# Fitting a minibinder to an ArsR/SmtB family regulator

A phenylalanine sits among leucines on a helical surface of the target, close to a short, mostly polar loop. The target is a bacterial metalloregulator, a transcription factor of the ArsR/SmtB family, and the binder was a miniprotein of 68 residues with three helices.

Target sequence: MYIYADIIWIFIIMDKETKILKVLSESNRLRLAILLAREGEVCVCQLAAAVDEPEYKVSRHLGIMRAAGLVTARREGTWMYYTLAEPSCPLQSHLIVFLKTGFNSHPTVKADRKLLKQVKCRT

Starting binder: FDLDQFDMPYIRFAYAYAISRLAIERDPGGAEAREALRVFERFLESVRGDPYLYADAKALFDETRRLN

In silico complex, binder last:
Amino acid sequence: MYIYADIIWIFIIMDKETKILKVLSESNRLRLAILLAREGEVCVCQLAAAVDEPEYKVSRHLGIMRAAGLVTARREGTWMYYTLAEPSCPLQSHLIVFLKTGFNSHPTVKADRKLLKQVKCRT
Amino acid sequence: FDLDQFDMPYIRFAYAYAISRLAIERDPGGAEAREALRVFERFLESVRGDPYLYADAKALFDETRRLN
């Protein structure tokens, strides 16, 4: 009950900051955001391999993140590349720092980053 | 609105951190900064049973408190 009251409070204060937090409240989107914060610009195929999900699901998540202003995309040939967007507000700036530094002990994050570095998109 | 267990604690952590940093930037040592750090400390204690989350949250809490 208390947790749901906090969520309802966030929805009542419908602004960009609340939208960004809601988008990050799904585990795959959070994992993708952490990878982009720590690694910079990453190809969608590397992201999909790192989180061990099909490319189409990862592309859908990245689309949701882009619509919320959290990521930007760039096409190069047949490949889509993603990076975290420039922050549009002070909360987003601190969330980017949090994504870079708040998961140093997390075993899933360590594993995702290791797999990311092992995969190359074919060119 | 369905949040799994993994996402909910880390979103609370993200929020506690970001609000504490904003409050400290606005007025270091001020009442709002102290209240934000009390909220962050309560979050930290609520996750004591999760050793990975607790370790990461404690590191950021201690760093953030030192800025105030």
């Amino acid at each position: 009950m208390y947790i749901y009251a906090d969520i309802i409070w966030i929805f009542i204060i419908m602004d960009k900051e609340t939208k960004i937090l809601k988008v990050l409240s799904e585990s795959n989107r959070l994992r993708l955001a952490i990878l982009l914060a720590r690694e910079g610009e990453v190809c969608v195929c590397q992201l999909a391999a790192a989180v061990d999900e099909p490319e189409y699901k990862v592309s859908r998540h990245l689309g949701i993140m882009r619509a919320a202003g959290l990521v930007t995309a760039r096409r190069e040939g047949t490949w889509m590349y993603y990076t975290l967007a420039e922050p549009s507000c002070p909360l987003q700036s601190h969330l980017i720092v949090f994504l870079k530094t708040g998961f140093n002990s997390h075993p899933t994050v360590k594993a995702d980053r290791k797999l990311l570095k092992q995969v190359k998109c074919r060119t | 609105f369905d949040l799994d267990q993994f996402d909910m604690p880390y979103i609370r952590f993200a929020y506690a951190y970001a609000i504490s940093r904003l409050a400290i930037e606005r007025d270091p040592g001020g009442a709002e900064a102290r209240e934000a750090l009390r909220v962050f400390e309560r979050f930290l204690e609520s996750v004591r049973g999760d050793p990975y989350l607790y370790a990461d949250a404690k590191a950021l809490f201690d760093e953030t408190r030192r800025l105030n």

Every structure and outcome here was computed, and none has been tested in the lab.

At the start, the binder's first helix lay across that phenylalanine, F98, and the target's L21, L24, L91 and L95. Its third helix met the target's loop from F103 to H106. Each new design was made from the best one so far, the working design, and compared with it.

## The polar loops and the hydrophobic face

The first design combined D7E, R12A, Y52S and A55D. The binder's D7 had touched target residues S25 to S27, hydrogen bonding to the backbone of E26 and S27. Its Y52 had rested on the target's S105 and P107, while A55 grazed S105 and R12 had no steady partner.

Predicted binding was much weaker. E7 kept the backbone bond to S27 but not to E26, and S52 lost P107, although A12 met the target's Y4. Losing the tyrosine against a proline may have hurt, but no mutation was isolated.

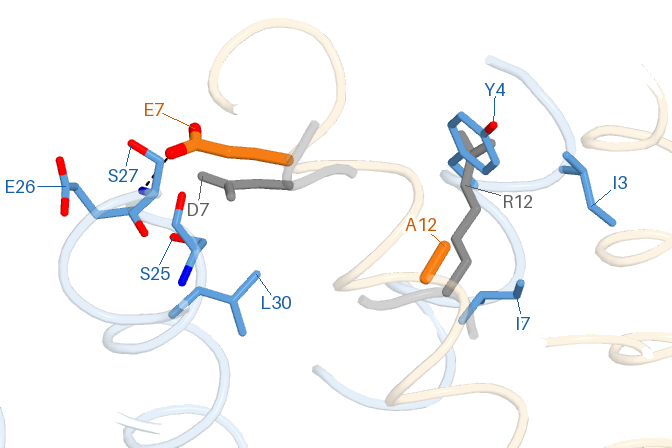
D7E and R12A near target residues Y4, S25, E26 and S27, with old side chains in gray, new ones in orange and the target in blue. The close-ups each come from a single predicted structure, whose polar contacts are dashed; some don't hold up in repeat predictions, and the text doesn't count them.

Next came F13I with D56S. The binder's F13 had touched the target's F98 and G102, while D56 hydrogen bonded to the target's N104 and S105 backbone and to the S105 side chain. Computed binding went down. I13 kept only F98, and S56 bonded to the G102 backbone in a shifted pose. A short serine probably could not replace a carboxylate, which accepts several hydrogen bonds at once.

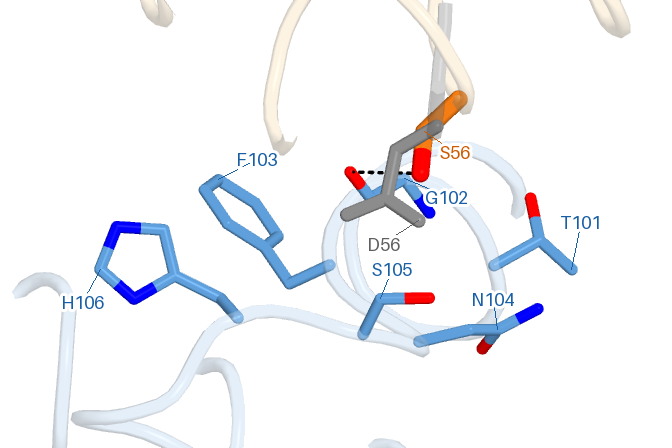
D56S beside target residues T101 to H106.

Another design carried D4E, I11F, R12L and E25F. On the binder, I11 had sat against the target's L24 and S25, E25 had hydrogen bonded to target H94, D4 had brushed target S27, and R12 had no regular contact. Predicted binding fell sharply, and the binder could not be placed reliably. Crowding at position 11 and loss of the histidine bond were both possible causes.

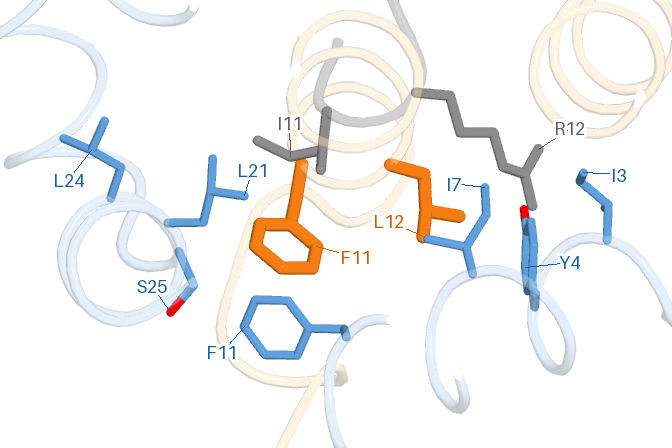
I11F and R12L with target residues including Y4, L21, L24 and S25.

D2N removed a charge from a binder loop residue with no lasting target contact. Computed binding stayed about the same. N2 also found no partner, and although the pose shifted, the mutation was not kept.

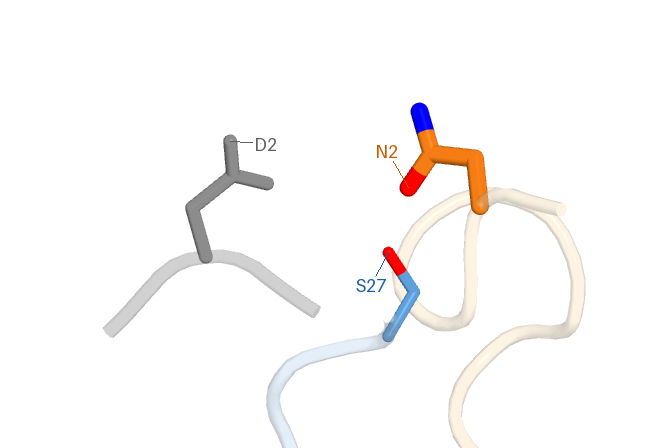
D2N and the target's S27, with the old binder laid onto the new pose.

## Around the target's F98

Y17F took the hydroxyl off a binder ring that lay against the target's V97 and F98. Predicted binding was stronger, and this became the working design. F17 kept both partners, so a plain ring may have suited these nonpolar neighbors better. The pose also moved: binder Y15 left target L21 for target I10, bonding to its backbone, and binder I19 reached target W9.

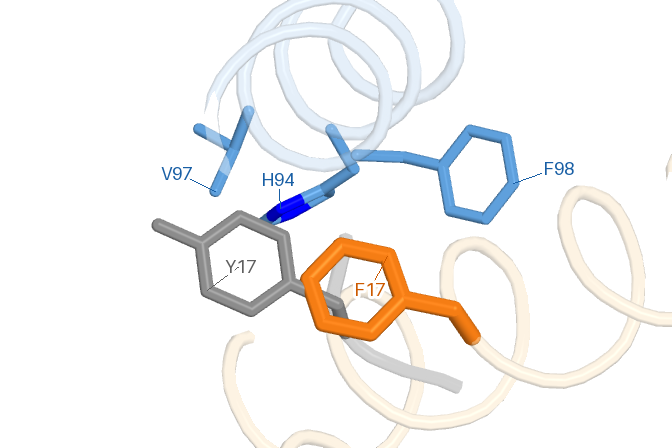
Y17F beside the target's H94, V97 and F98.

I11A, A14K, E25I and A36G followed together. The binder's I11 had touched target L21, L24 and S25, and its A14 had faced F98. E25 had bonded to target H94, and A36 had skimmed target W9. Computed binding dropped steeply, leaving no trustworthy pose. A long, charged lysine seemed a poor match for the space against F98, though the other mutations could have shared the blame.

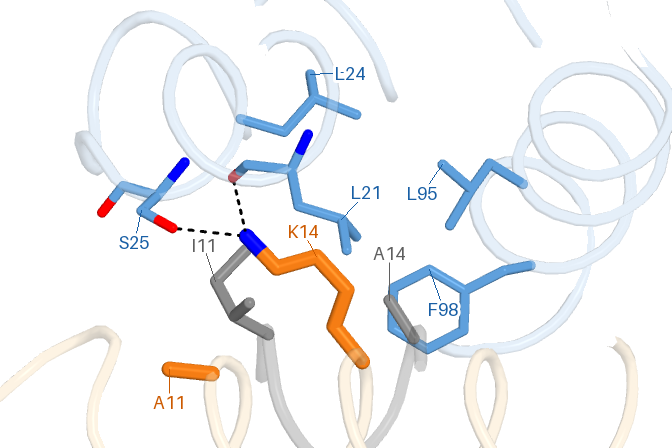
A14K and I11A near the target's L21, L24, S25, L95 and F98.

F17G removed the binder's ring from the target's V97 and F98. On its own, it made predicted binding far weaker and the binder's placement uncertain. Glycine offers no side chain to bury and tends to destabilize helices, either of which could explain why both tyrosine and phenylalanine fared better.

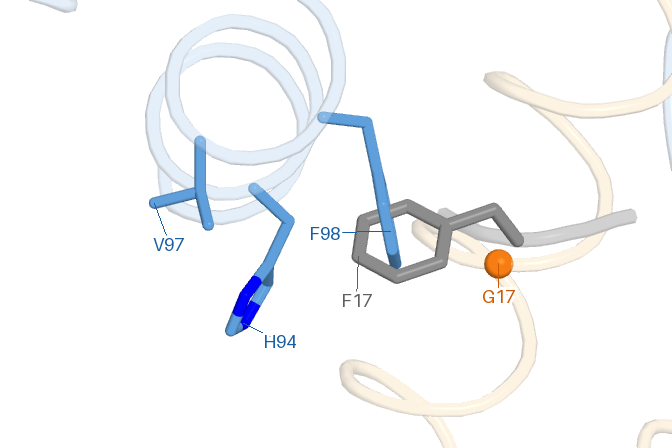
F17G with the target's H94, V97 and F98.

## The flanking helices and the binder's opening loop

V39E and Y52D introduced acids where the binder's V39 had touched target D6 and its Y52 had touched target S105 and P107. The result was a large fall in computed binding. E39 had no stable contact, D52 lost P107, and the pose shifted. Repulsion from D6 was plausible, as was a cost for again removing the ring beside the proline.

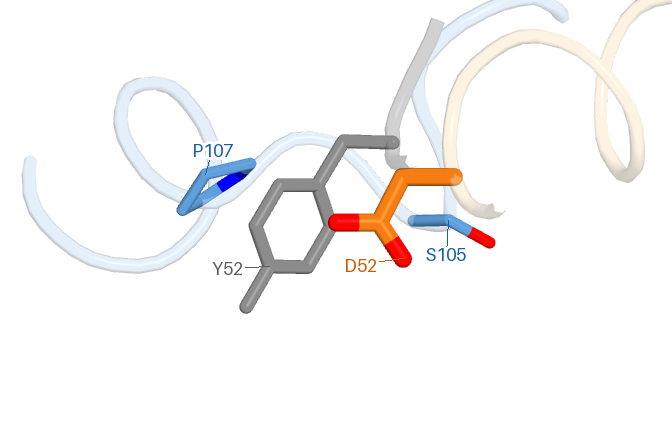
Y52D beside the target's S105 and P107.

F6L changed a binder loop residue that by now leaned on the target's I10 and L21. Predicted binding hardly moved, and F6 stayed. L6 settled against target L30 in a shifted pose, suggesting that another hydrophobic side chain could find a comparable home.

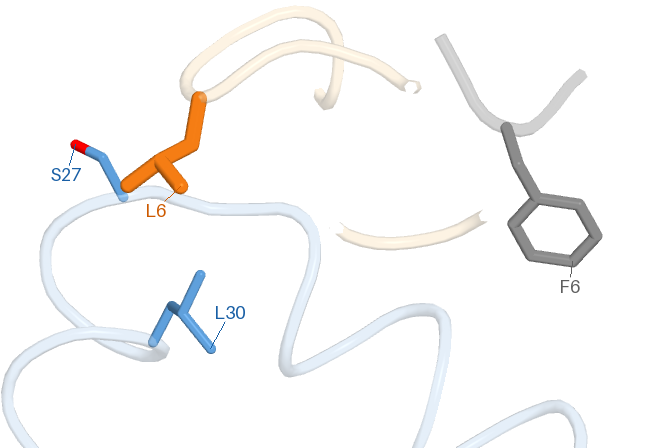
F6L near the target's S27 and L30, with the old binder laid onto the new pose.

The next design joined F1L, E32W, A36W and D56M. The binder's F1 had touched target I10, E32 and more faintly A36 had met target W9, and D56 had bonded to the target's loop. Computed binding went down heavily, with no dependable pose to inspect. Methionine could not have reproduced the aspartate's hydrogen bonds, and the tryptophans may have been too bulky.

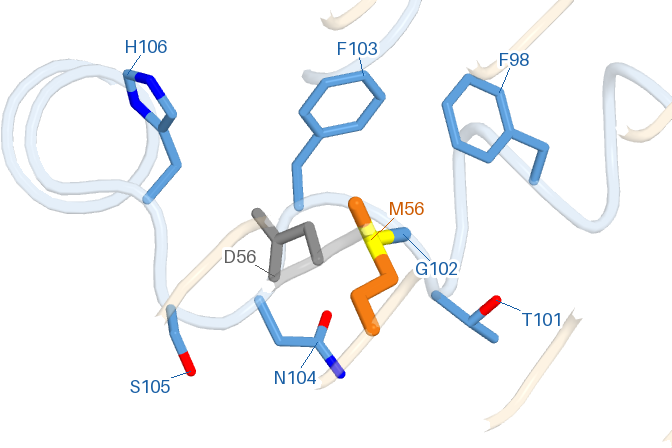
D56M with target residues F98 and T101 to H106.

## The leucine patch and its edges

A18D came with A36G, R42P and A55R. The binder's A18 had nestled against target L91 and L95, while the other three only grazed target W9, I3 and S105, respectively. Predicted binding was far weaker, and no clear arrangement emerged. Burying a charge among leucines was a likely cost, as was putting glycine and proline into the second helix.

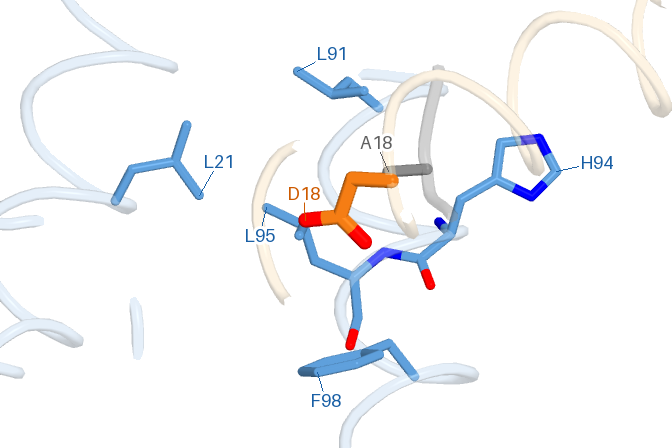
A18D near the target's L21, L91, H94, L95 and F98, with the variant laid onto the earlier design's pose.

F1I, I11L, L22F and Y52R each changed a contacting residue. Binder F1 had met target I10, and binder I11 had met target L21, L24 and S25. The binder's L22 had touched target H94, and its Y52 target S105 and P107. Computed binding plunged. The pose was too uncertain for contacts to explain why.

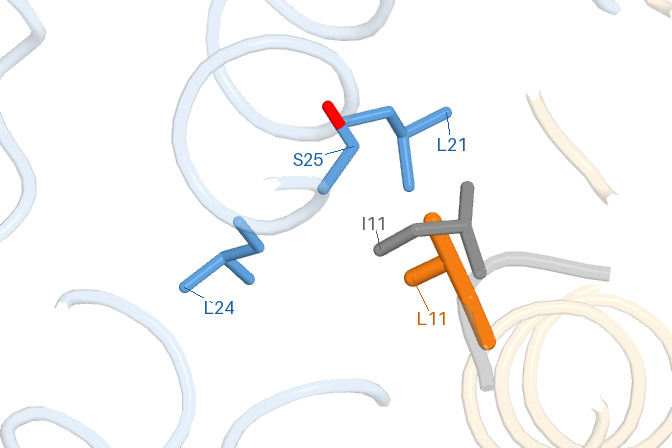
I11L beside the target's L21, L24 and S25.

D7E and A59R lengthened two binder residues that had no steady target contact in the working design. Computed binding went up, and both were carried forward. E7 touched the target's S27, while R59 hydrogen bonded to the target's T101 backbone and lay against N104. Extra reach probably helped, although the gain could not be assigned to either mutation.

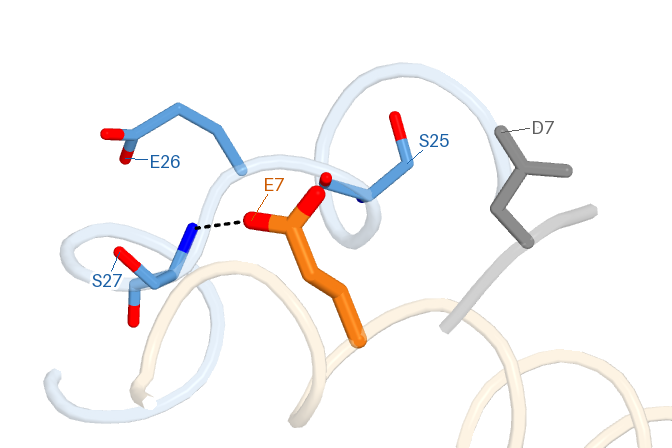
D7E near the target's S25, E26 and S27, with the old binder laid onto the new pose.

D2N, F13H, A18L and D50N were then made together. The binder's F13 had touched target F98, and its A18 target L91, H94 and L95, while neither aspartate had a regular partner. Predicted binding strengthened, making this the working design.

H13 kept F98, and both asparagines stayed free of steady contacts. L18 added the target's L21 to its neighbors, and in the shifted pose binder I11 gained target L21 and L30. Better filling of the leucine patch was a reasonable explanation, but A18L was never tested alone.

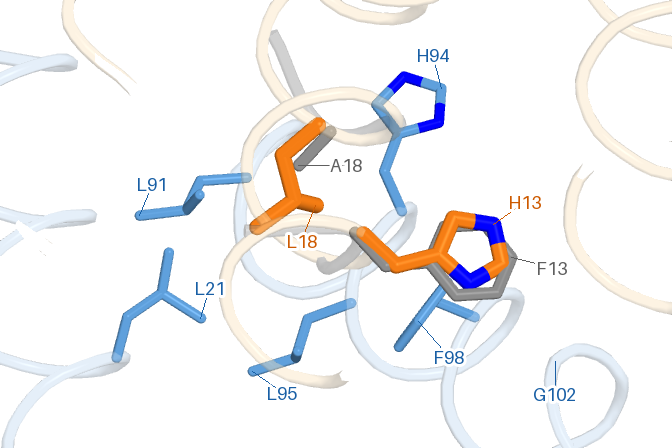
A18L and F13H among the target's L21, L91, H94, L95 and F98, with the old binder laid onto the new pose.

## Around the target's L21 and S105

I11E was paired with D56S. The binder's I11 had contacted target L21, L24, S25 and L30, and its D56 had bonded to target N104 and S105. This pair left predicted binding much weaker. E11 retained only S25, and S56 touched only the target's G102. The design appeared to have lost a hydrophobic anchor and a polar one together.

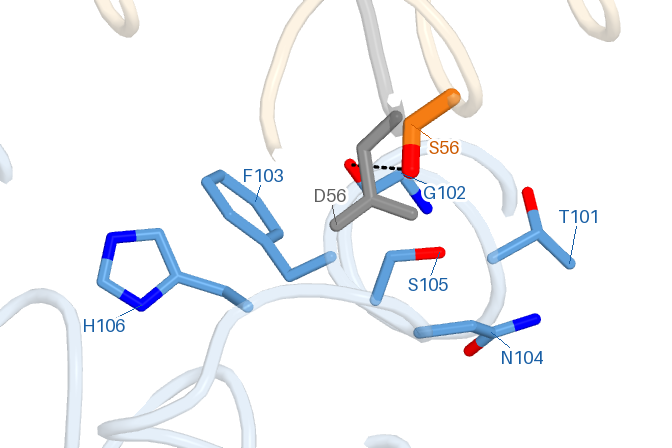
D56S alongside the target's G102, F103, N104 and S105.

F6S put a small polar residue where the binder's ring had lain on the target's T18 and L21. Computed binding declined. S6 held no steady contact, the pose moved, and binder Y10 lost a hydrogen bond to target H106. Since leucine had been tolerated earlier, position 6 seemed to need hydrophobic bulk more than a ring.

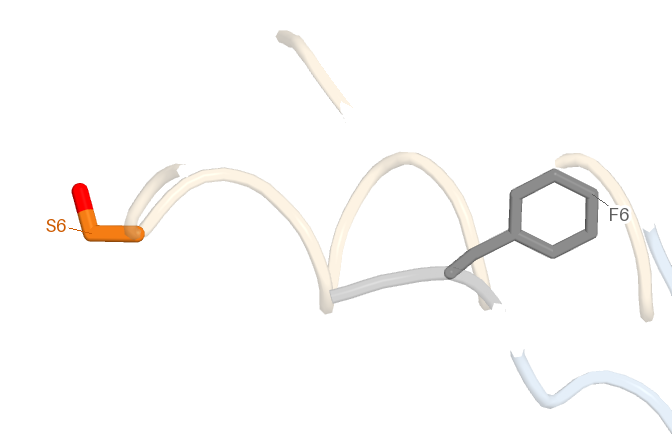
F6S with the old binder laid onto the new pose and no target residue close enough to draw.

Y15F removed the hydroxyl from a binder tyrosine that touched the target's M14, E17 and L21. Predicted binding was weaker. F15 moved to the target's F11, and binder F6 also changed partners as the pose shifted. The hydroxyl may have suited the partly polar surroundings near target E17, though no hydrogen bond in the working design accounted for it.

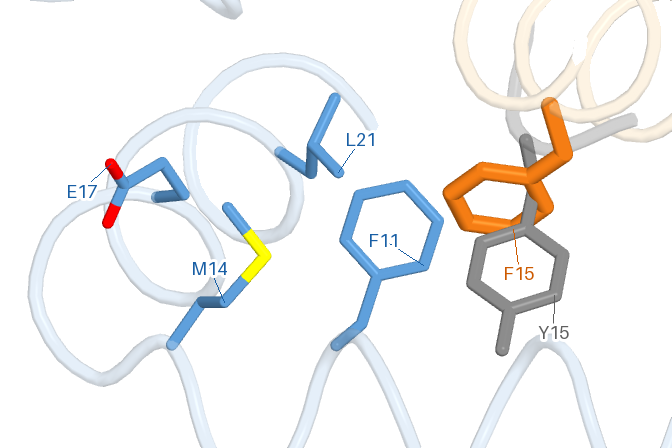
Y15F with the target's F11, M14, E17 and L21.

D56A, made alone, removed the binder carboxylate that bonded to the target's N104 and S105. Computed binding went down by a wide margin. A56 merely brushed target T101, and the pose shifted. This was the clearest evidence that the aspartate's hydrogen bonds mattered, and it agreed with the designs carrying serine or methionine there.

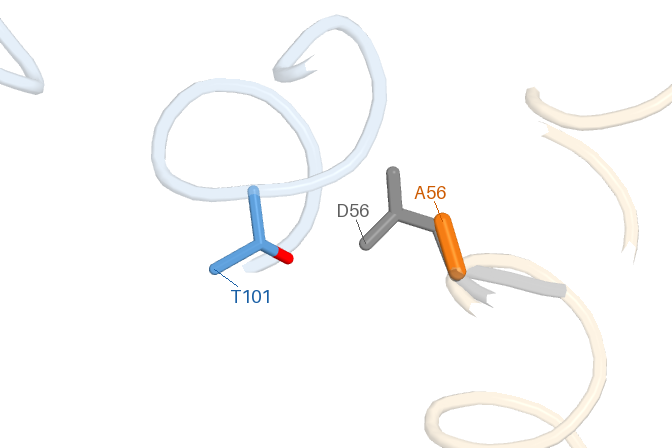
D56A near the target's T101, with the old binder laid onto the new pose.

## Beside the target's P90

L22F enlarged a binder residue resting on the target's P90, L91 and H94. Predicted binding was essentially unchanged, so leucine stayed. F22 kept L91 and reached target I10 and I13, but gave up P90 and H94, while binder L18 lost target L21 and L91. The gains and losses may have cancelled out.

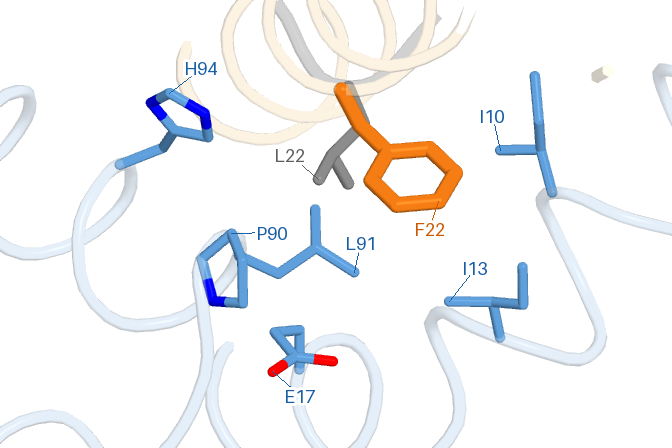
L22F among the target's I10, I13, P90, L91 and H94.

## The whole interface

The best design overall carried D2N, D7E, F13H, Y17F, A18L, D50N and A59R, and its predicted binding was far stronger than that of the starting binder.

Final binder: FNLDQFEMPYIRHAYAFLISRLAIERDPGGAEAREALRVFERFLESVRGNPYLYADAKRLFDETRRLN

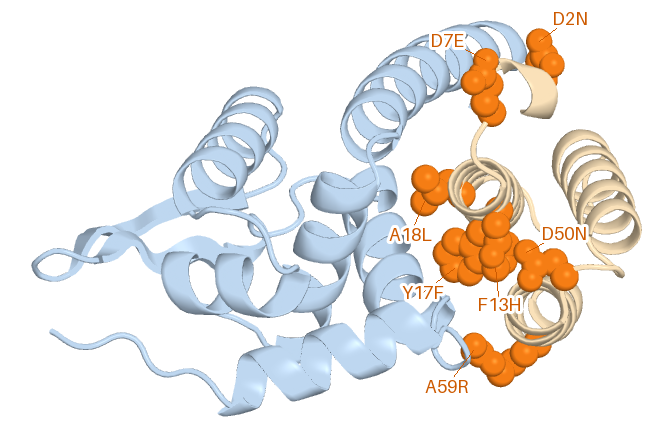
The final complex, with the target in pale blue, the binder in pale orange and side chains that differ from the start as orange spheres.

The predictions favor a binder whose first helix presents a hydrophobic face: isoleucine at 11 and leucine at 18 against the target's leucines, with a small alanine at 14 and phenylalanine at 17 against F98. Of these, only position 17 was tested alone. Along the edges, they favor a sizeable hydrophobic residue at 6 and tyrosine over phenylalanine at 15, and they accept leucine or phenylalanine at 22.

On the binder's third helix, they strongly favor aspartate at 56, hydrogen bonded to the target's N104 and S105. Tyrosine at 52 against target P107 and arginine at 59 reaching target T101 have support only from combined mutations, as do the glutamates at 7 and 25. The predictions argue most directly against stripping the side chains at 6, 17 or 56, and more tentatively against charges at 11, 14 or 18 and glycine or proline within the helices.